Student: How does a binder cover a greasy patch ringed by lysines, arginines and aspartates without crowding those charged groups? That is the problem at this site on gamma-aminobutyric acid receptor-associated protein-like 2.

The target sequence is: MYLYKRSPETANMKWMFKEDHSLEHRCIESAKIRNKYPDRVPVIVEKVSGSQIVDIDKRKYLVPSDITVAQFMWIIRKRIQLPSEKAIFLFVDKTVPQSSITMGQLYEKEKDEDGFLYVAYSGENTFGF

The starting minibinder, 78 residues long, is: PTFEELLDQLMEQFGGLLRRLLRRYGIGEEDLYEAAHFVLAFYIALGYDEEDDDDEDDLNMSEEMFEEYFELWVEFRQ

In silico complex, binder last:
């Protein structure tokens, strides 16, 4: 399981959450979550368009800030029921953080202007053609 | 409720089951709170429902759900 810098494909990603909700609404919602649950961070998880991996049914997650990125990747892997031999690749817009940092640290570094942290996932190995 | 308050509830409700599971998998009690922390984190991350955002949210976890998340923790630590 790996966390990568945003690829060119994810740089152009169309987030369905942003299409479904105005910026104002997203800002209000993230602020409500952060005020009510200061020890958790709001995360949006969406599949990279065109990836062959299974779609995740749930895209909005409220994640304890003190779990590691590695633990979060495990949660997503199990949510989509990925067989243990298959890889999943997570993409975050600005950095490729160590998997040992916390989701709270990742959130502060990579949160969107609307207050949500956006994470894309893919089944594609970017080294393979 | 805070994460620590929910963790206290988890330990009160499931502490005995957790200890039995640790013994079953040959895992020492020094990892008790790491396991509980993971199980609760998994529960919170998957269970969020914006429509039931109630300040009186008690932990609503079955023993079957606890065992499922515990086993995921065992896999994770491998």

Tutor: It has to match both shape and chemistry. Every structure here is modelled, and every verdict on binding is a prediction from that model, not a measurement.

Student: With the starting design as the parent, what comes of arginine in place of Glu50 and isoleucine in place of Phe76?

Tutor: This mutant is predicted to bind more weakly. In the parent, Glu50 forms a salt bridge with target Lys60, and Phe76 lies against target Ala70, Gln71 and Trp74. The mutant cannot be placed reliably, so its contacts are unknown and neither mutation can be singled out.

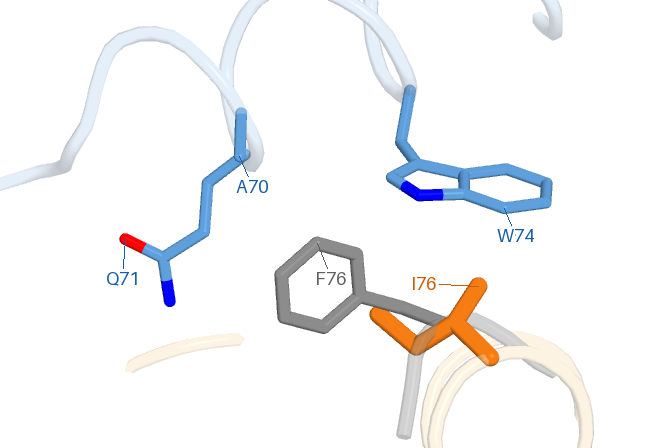
Isoleucine in place of Phe76 near target Ala70, Gln71 and Trp74, with the old side chain gray, the new one orange and target residues blue. Dashes in these pictures mark polar contacts in a single prediction; the text counts only contacts that most of the models share.

Student: What about glutamine in place of Phe38 with tryptophan in place of Ile44?

Tutor: The calculation strongly disfavors the pair. Phe38 normally rests on target Gln71 and Trp74, and Ile44 on target Arg40 and Pro64. No dependable arrangement emerges, so lost aromatic packing and crowding are only possible explanations.

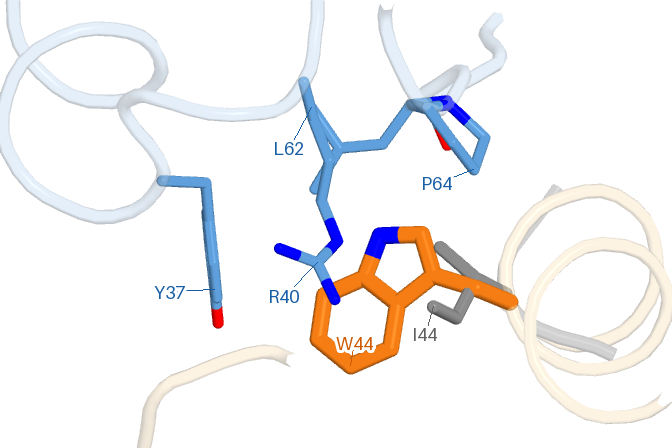
Tryptophan in place of Ile44, with target Tyr37, Arg40, Leu62 and Pro64.

Student: And serine in place of Leu72, in the third helix?

Tutor: That mutant is expected to be a stronger binder, and it becomes the parent. Serine gives up leucine's packing against target Lys78, keeps the backbone hydrogen bond to target Trp74 and adds another hydrogen bond to it. Either that bond or the smaller size could be helping.

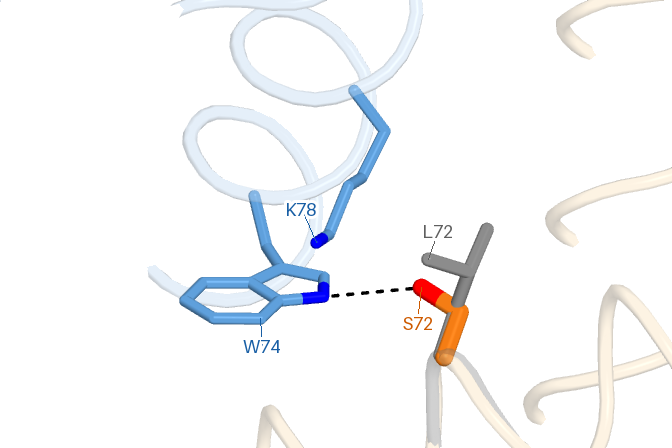
Serine in place of Leu72, with target Trp74 and Lys78.

Student: What does isoleucine in place of Phe76 do alone?

Tutor: It is predicted to bind far more weakly. The ring spans target Ala70, Gln71 and Trp74, whereas isoleucine reaches only Trp74. Binder Ser72 also loses its backbone hydrogen bond, and binder Leu46 leaves target Ile75. A broad, flat side chain seems to suit this helical surface.

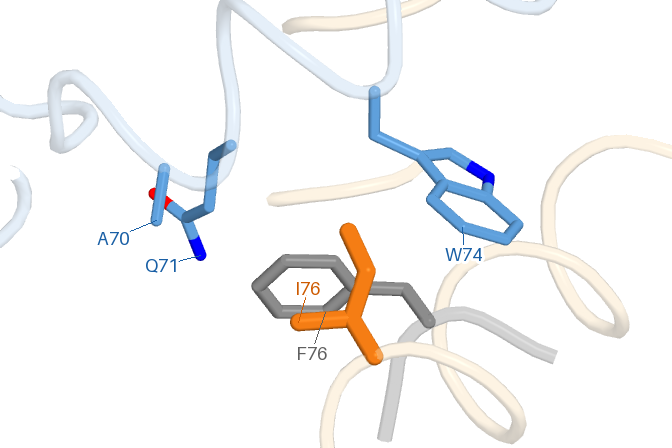
Isoleucine in place of Phe76, with target Ala70, Gln71 and Trp74.

Student: How does valine in place of His37, in the second helix, fare?

Tutor: It is disfavored. Histidine hydrogen bonds to target Asp66, which valine cannot do, and valine only grazes target Ile67. Binder Ala41 gains contact with Ile67, while binder Ala45 loses target Ile75. The missing polar partner is a plausible cause.

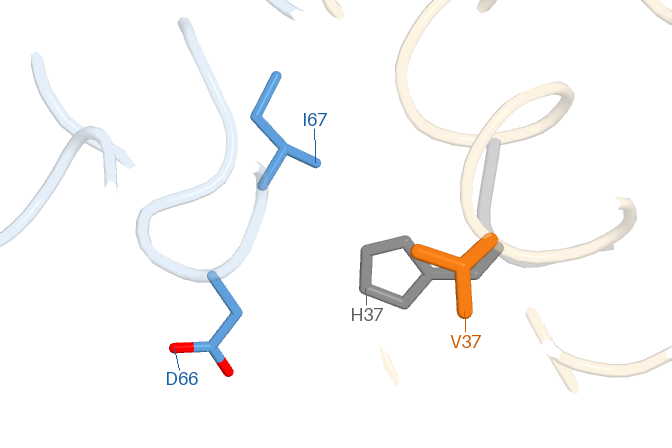
Valine in place of His37, with target Asp66 and Ile67.

Student: Suppose we have aspartate in place of Glu56 and tyrosine in place of Phe76.

Tutor: Predicted binding is about the same, so the parent stays. Loop residue Glu56 merely brushes target Tyr37, and aspartate finds no lasting partner. Tyrosine covers the same target residues as phenylalanine.

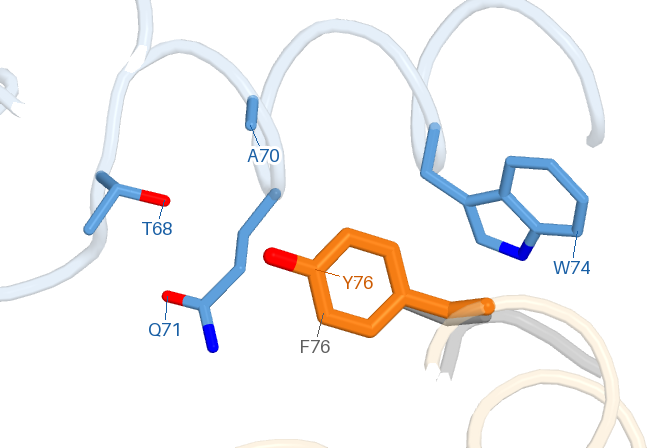
Tyrosine in place of Phe76, with target Thr68, Ala70, Gln71 and Trp74.

Student: What of phenylalanine in place of Leu6 with methionine in place of Ala41?

Tutor: This is expected to be a much weaker binder. Position 6, in the first helix, hardly reaches target Arg40 either way. Methionine presses on target Ile67, Gln71 and Ile75, where alanine makes little contact. Binder Phe38 loses Gln71, and binder Phe42 gains target Trp74. Added bulk may displace neighbors, but the contacts do not clearly explain so large a drop.

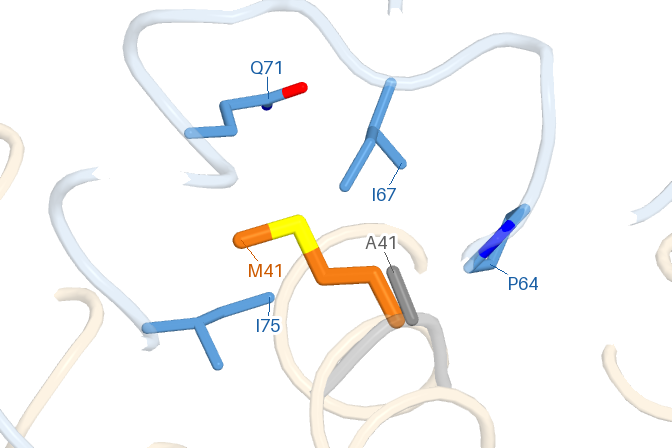
Methionine in place of Ala41, with target Pro64, Ile67, Gln71 and Ile75.

Student: And arginine in place of Ile44 with glycine in place of Asp53?

Tutor: Much weaker binding is predicted. In the parent, Ile44 sits against target Arg40 and Pro64, and loop residue Asp53 pairs with target Lys32. The mutant has no trustworthy bound structure. A positive charge beside Arg40 and the missing acid could each contribute.

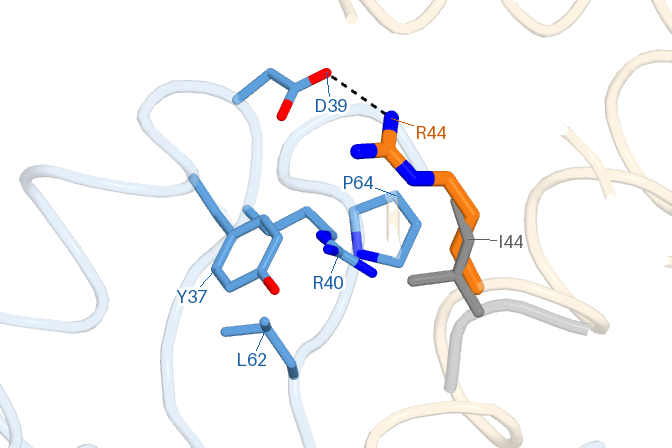
Arginine in place of Ile44, with target Tyr37, Asp39, Arg40, Leu62 and Pro64.

Student: What happens with phenylalanine in place of Ile44 and glutamine in place of Ala45?

Tutor: The mutant is heavily disfavored. Phenylalanine only skims target Arg40 and Leu62, losing isoleucine's packing, while glutamine touches target Ile75 as alanine does. Binder Leu46 trades Ile75 for a backbone hydrogen bond to target Arg79, and binder Tyr48 moves its backbone bond from target Lys58 to Lys60. The segment may be shifting to accommodate larger side chains.

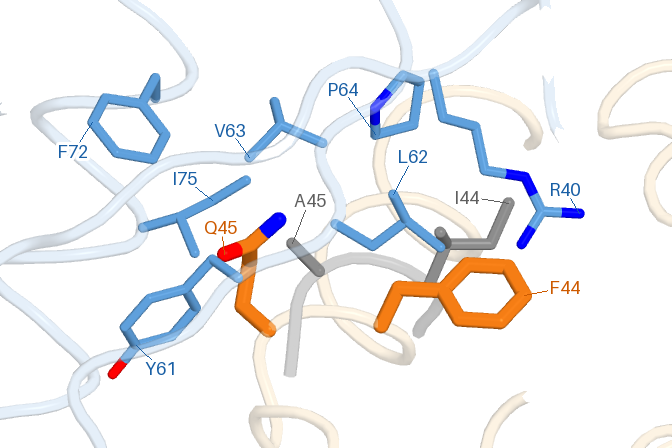
Phenylalanine in place of Ile44 and glutamine in place of Ala45, with target residues including Arg40, Leu62, Pro64 and Ile75.

Student: What about valine in place of Ala45?

Tutor: It is predicted to bind more tightly and is carried forward. Alanine meets only target Ile75, whereas valine also reaches target Tyr61 and Val63, and binder His37 gains packing against target Ile67. A compact nonpolar branch appears to fill this hydrophobic hollow better.

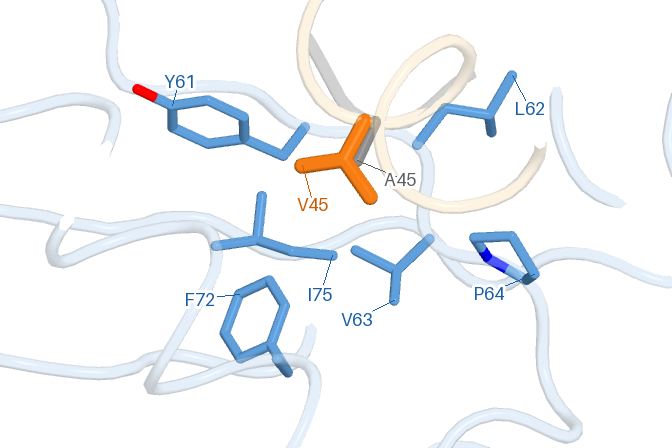
Valine in place of Ala45, with target residues including Tyr61, Val63, Phe72 and Ile75.

Student: And arginine in place of Phe38?

Tutor: The calculation disfavors it by a wide margin. Arginine keeps target Gln71 and hydrogen bonds to it, but abandons target Trp74, which binder Phe42 now touches. Binder His37 loses its packing, and binder Glu50 its salt bridge. The new bond apparently cannot replace contact between aromatic rings.

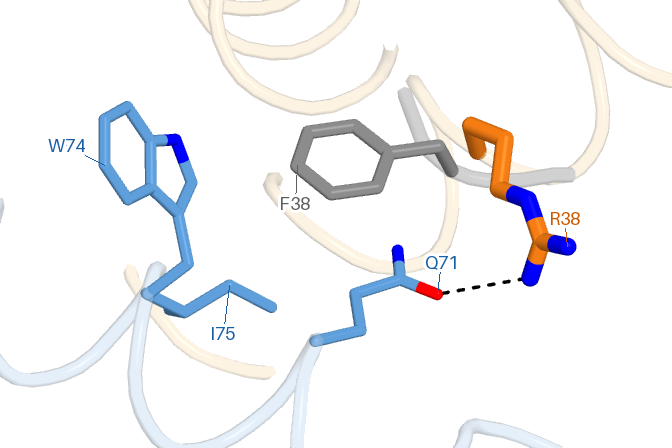
Arginine in place of Phe38, with target Gln71, Trp74 and Ile75.

Student: How about valine in place of Phe3 with methionine in place of Phe42?

Tutor: This mutant is favored and becomes the parent. Valine keeps the backbone hydrogen bond to target Asp39 and the contact with Pro64, and adds packing against target Asp39 and Arg40. Methionine retains target Ile75 but releases Lys78, while binder Ala41 gains target Ile67. The first helix may fit more closely, though neither mutation can take sole credit.

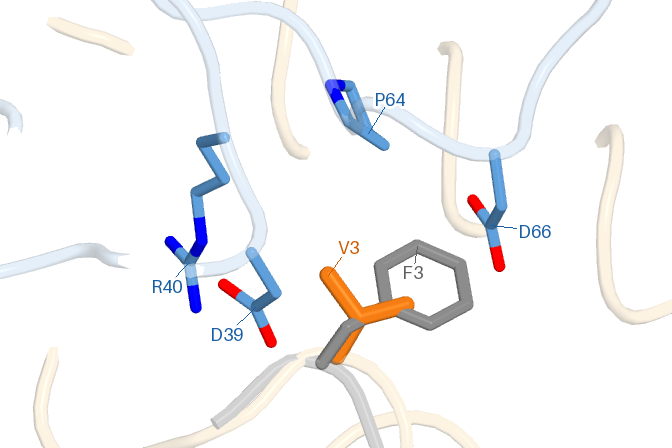
Valine in place of Phe3, with target Asp39, Arg40, Pro64 and Asp66.

Student: What follows from arginine in place of Val3?

Tutor: A far weaker binder is expected. Arginine forms a salt bridge with target Asp66 but stops packing against target Asp39 and Arg40. Binder His37 loses its hold on both Asp66 and target Ile67, so the bridge seems to come at histidine's expense.

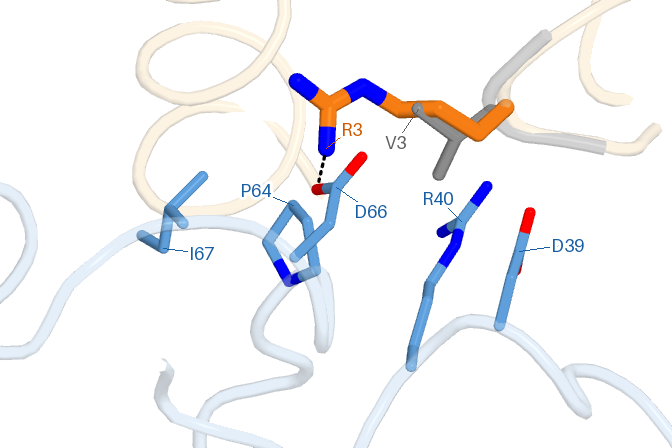
Arginine in place of Val3, with target Asp39, Arg40, Pro64, Asp66 and Ile67.

Student: And alanine in place of Ser72?

Tutor: The prediction hardly moves, and serine stays. Alanine keeps only the backbone hydrogen bond to target Trp74 and touches target Lys78, while binder Phe38 gains target Ile75. This suggests that serine's advantage over leucine owes more to size than to its hydroxyl.

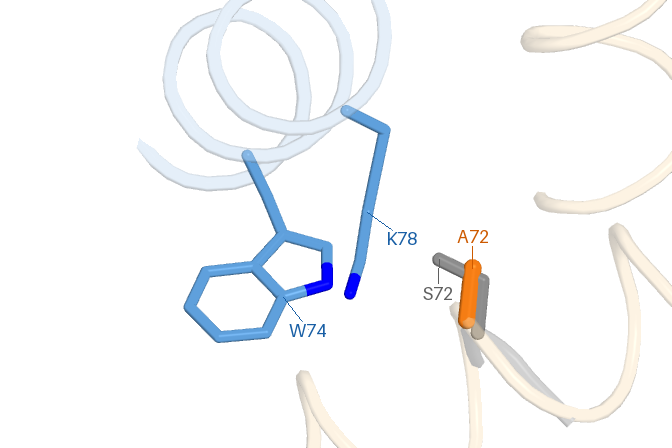
Alanine in place of Ser72, with target Trp74 and Lys78.

Student: What about tyrosine in place of Val3 with serine in place of Glu75?

Tutor: The mutant is predicted to bind more weakly. Tyrosine lacks valine's contact with target Arg40, and serine stays against target Trp74 but forfeits the salt bridge to target Lys78. Binder His37 again loses target Asp66 and Ile67. Either mutation could be responsible.

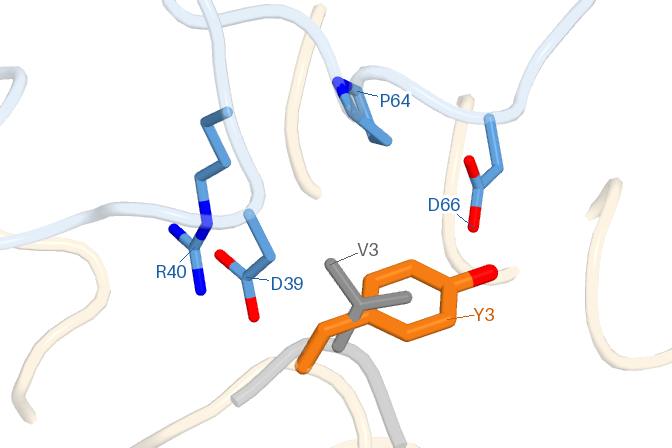
Tyrosine in place of Val3, with target Asp39, Arg40, Pro64 and Asp66.

Student: How does alanine in place of Met42 compare?

Tutor: It is expected to bind about as well, and the parent is kept. Both side chains touch target Ile75. Binder Phe38 also picks up Ile75, and binder Asp55 pairs with target Lys36. A long side chain seems unnecessary here.

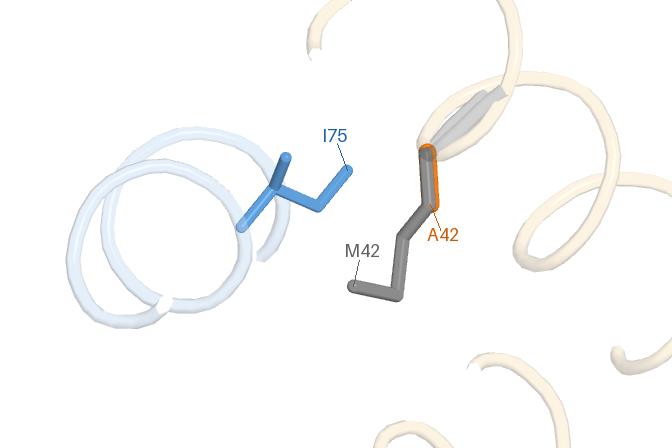
Alanine in place of Met42, with target Ile75.

Student: And tyrosine in place of Phe76 by itself?

Tutor: The calculation has no real preference, so phenylalanine remains. Both rings cover target Ala70, Gln71 and Trp74, suggesting that the ring matters and the hydroxyl adds little.

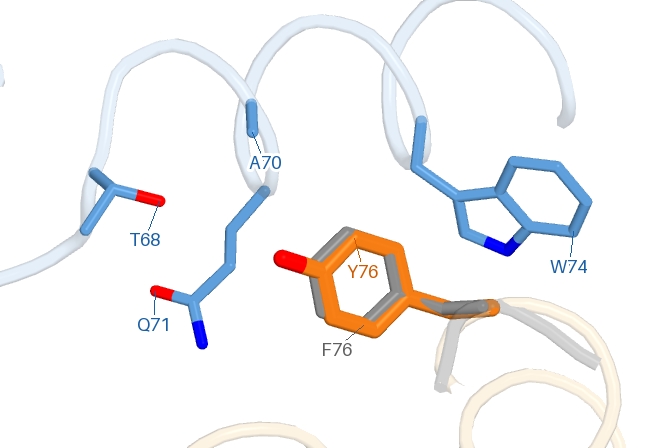
Tyrosine in place of Phe76, with target Thr68, Ala70, Gln71 and Trp74.

Student: Which design ranks highest overall?

Tutor: The one with valine in place of Phe3, methionine in place of Phe42, valine in place of Ala45 and serine in place of Leu72. It is predicted to bind far more tightly than the start, with a confidently modelled interface.

Its sequence is: PTVEELLDQLMEQFGGLLRRLLRRYGIGEEDLYEAAHFVLAMYIVLGYDEEDDDDEDDLNMSEEMFEEYFESWVEFRQ

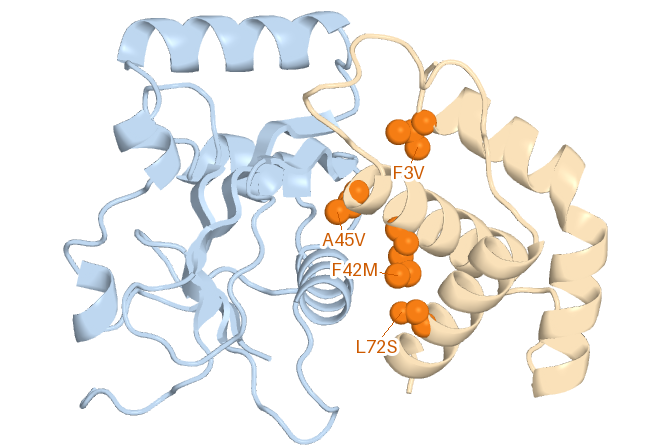
The whole final complex, with the target pale blue, the binder pale orange and side chains that differ from the start as orange spheres.

Student: So what does this target want from a binder?

Tutor: The predictions favor compact nonpolar side chains in the center, with binder Ile44 on target Pro64 and binder Val45 against target Val63 and Ile75. Around target Trp74, they favor aromatic rings at binder positions 38 and 76 and a small residue at 72. Valine appears to suit position 3, while 42 accepts methionine or alanine. At the rim, the best model pairs binder His37 with target Asp66, and binder Glu50, Asp54 and Glu75 with target lysines.

The predictions argue against arginine at binder position 3 or 38, valine at 37 and isoleucine at 76. Larger residues at 41 and 44 also look risky, though that evidence comes only from paired mutations.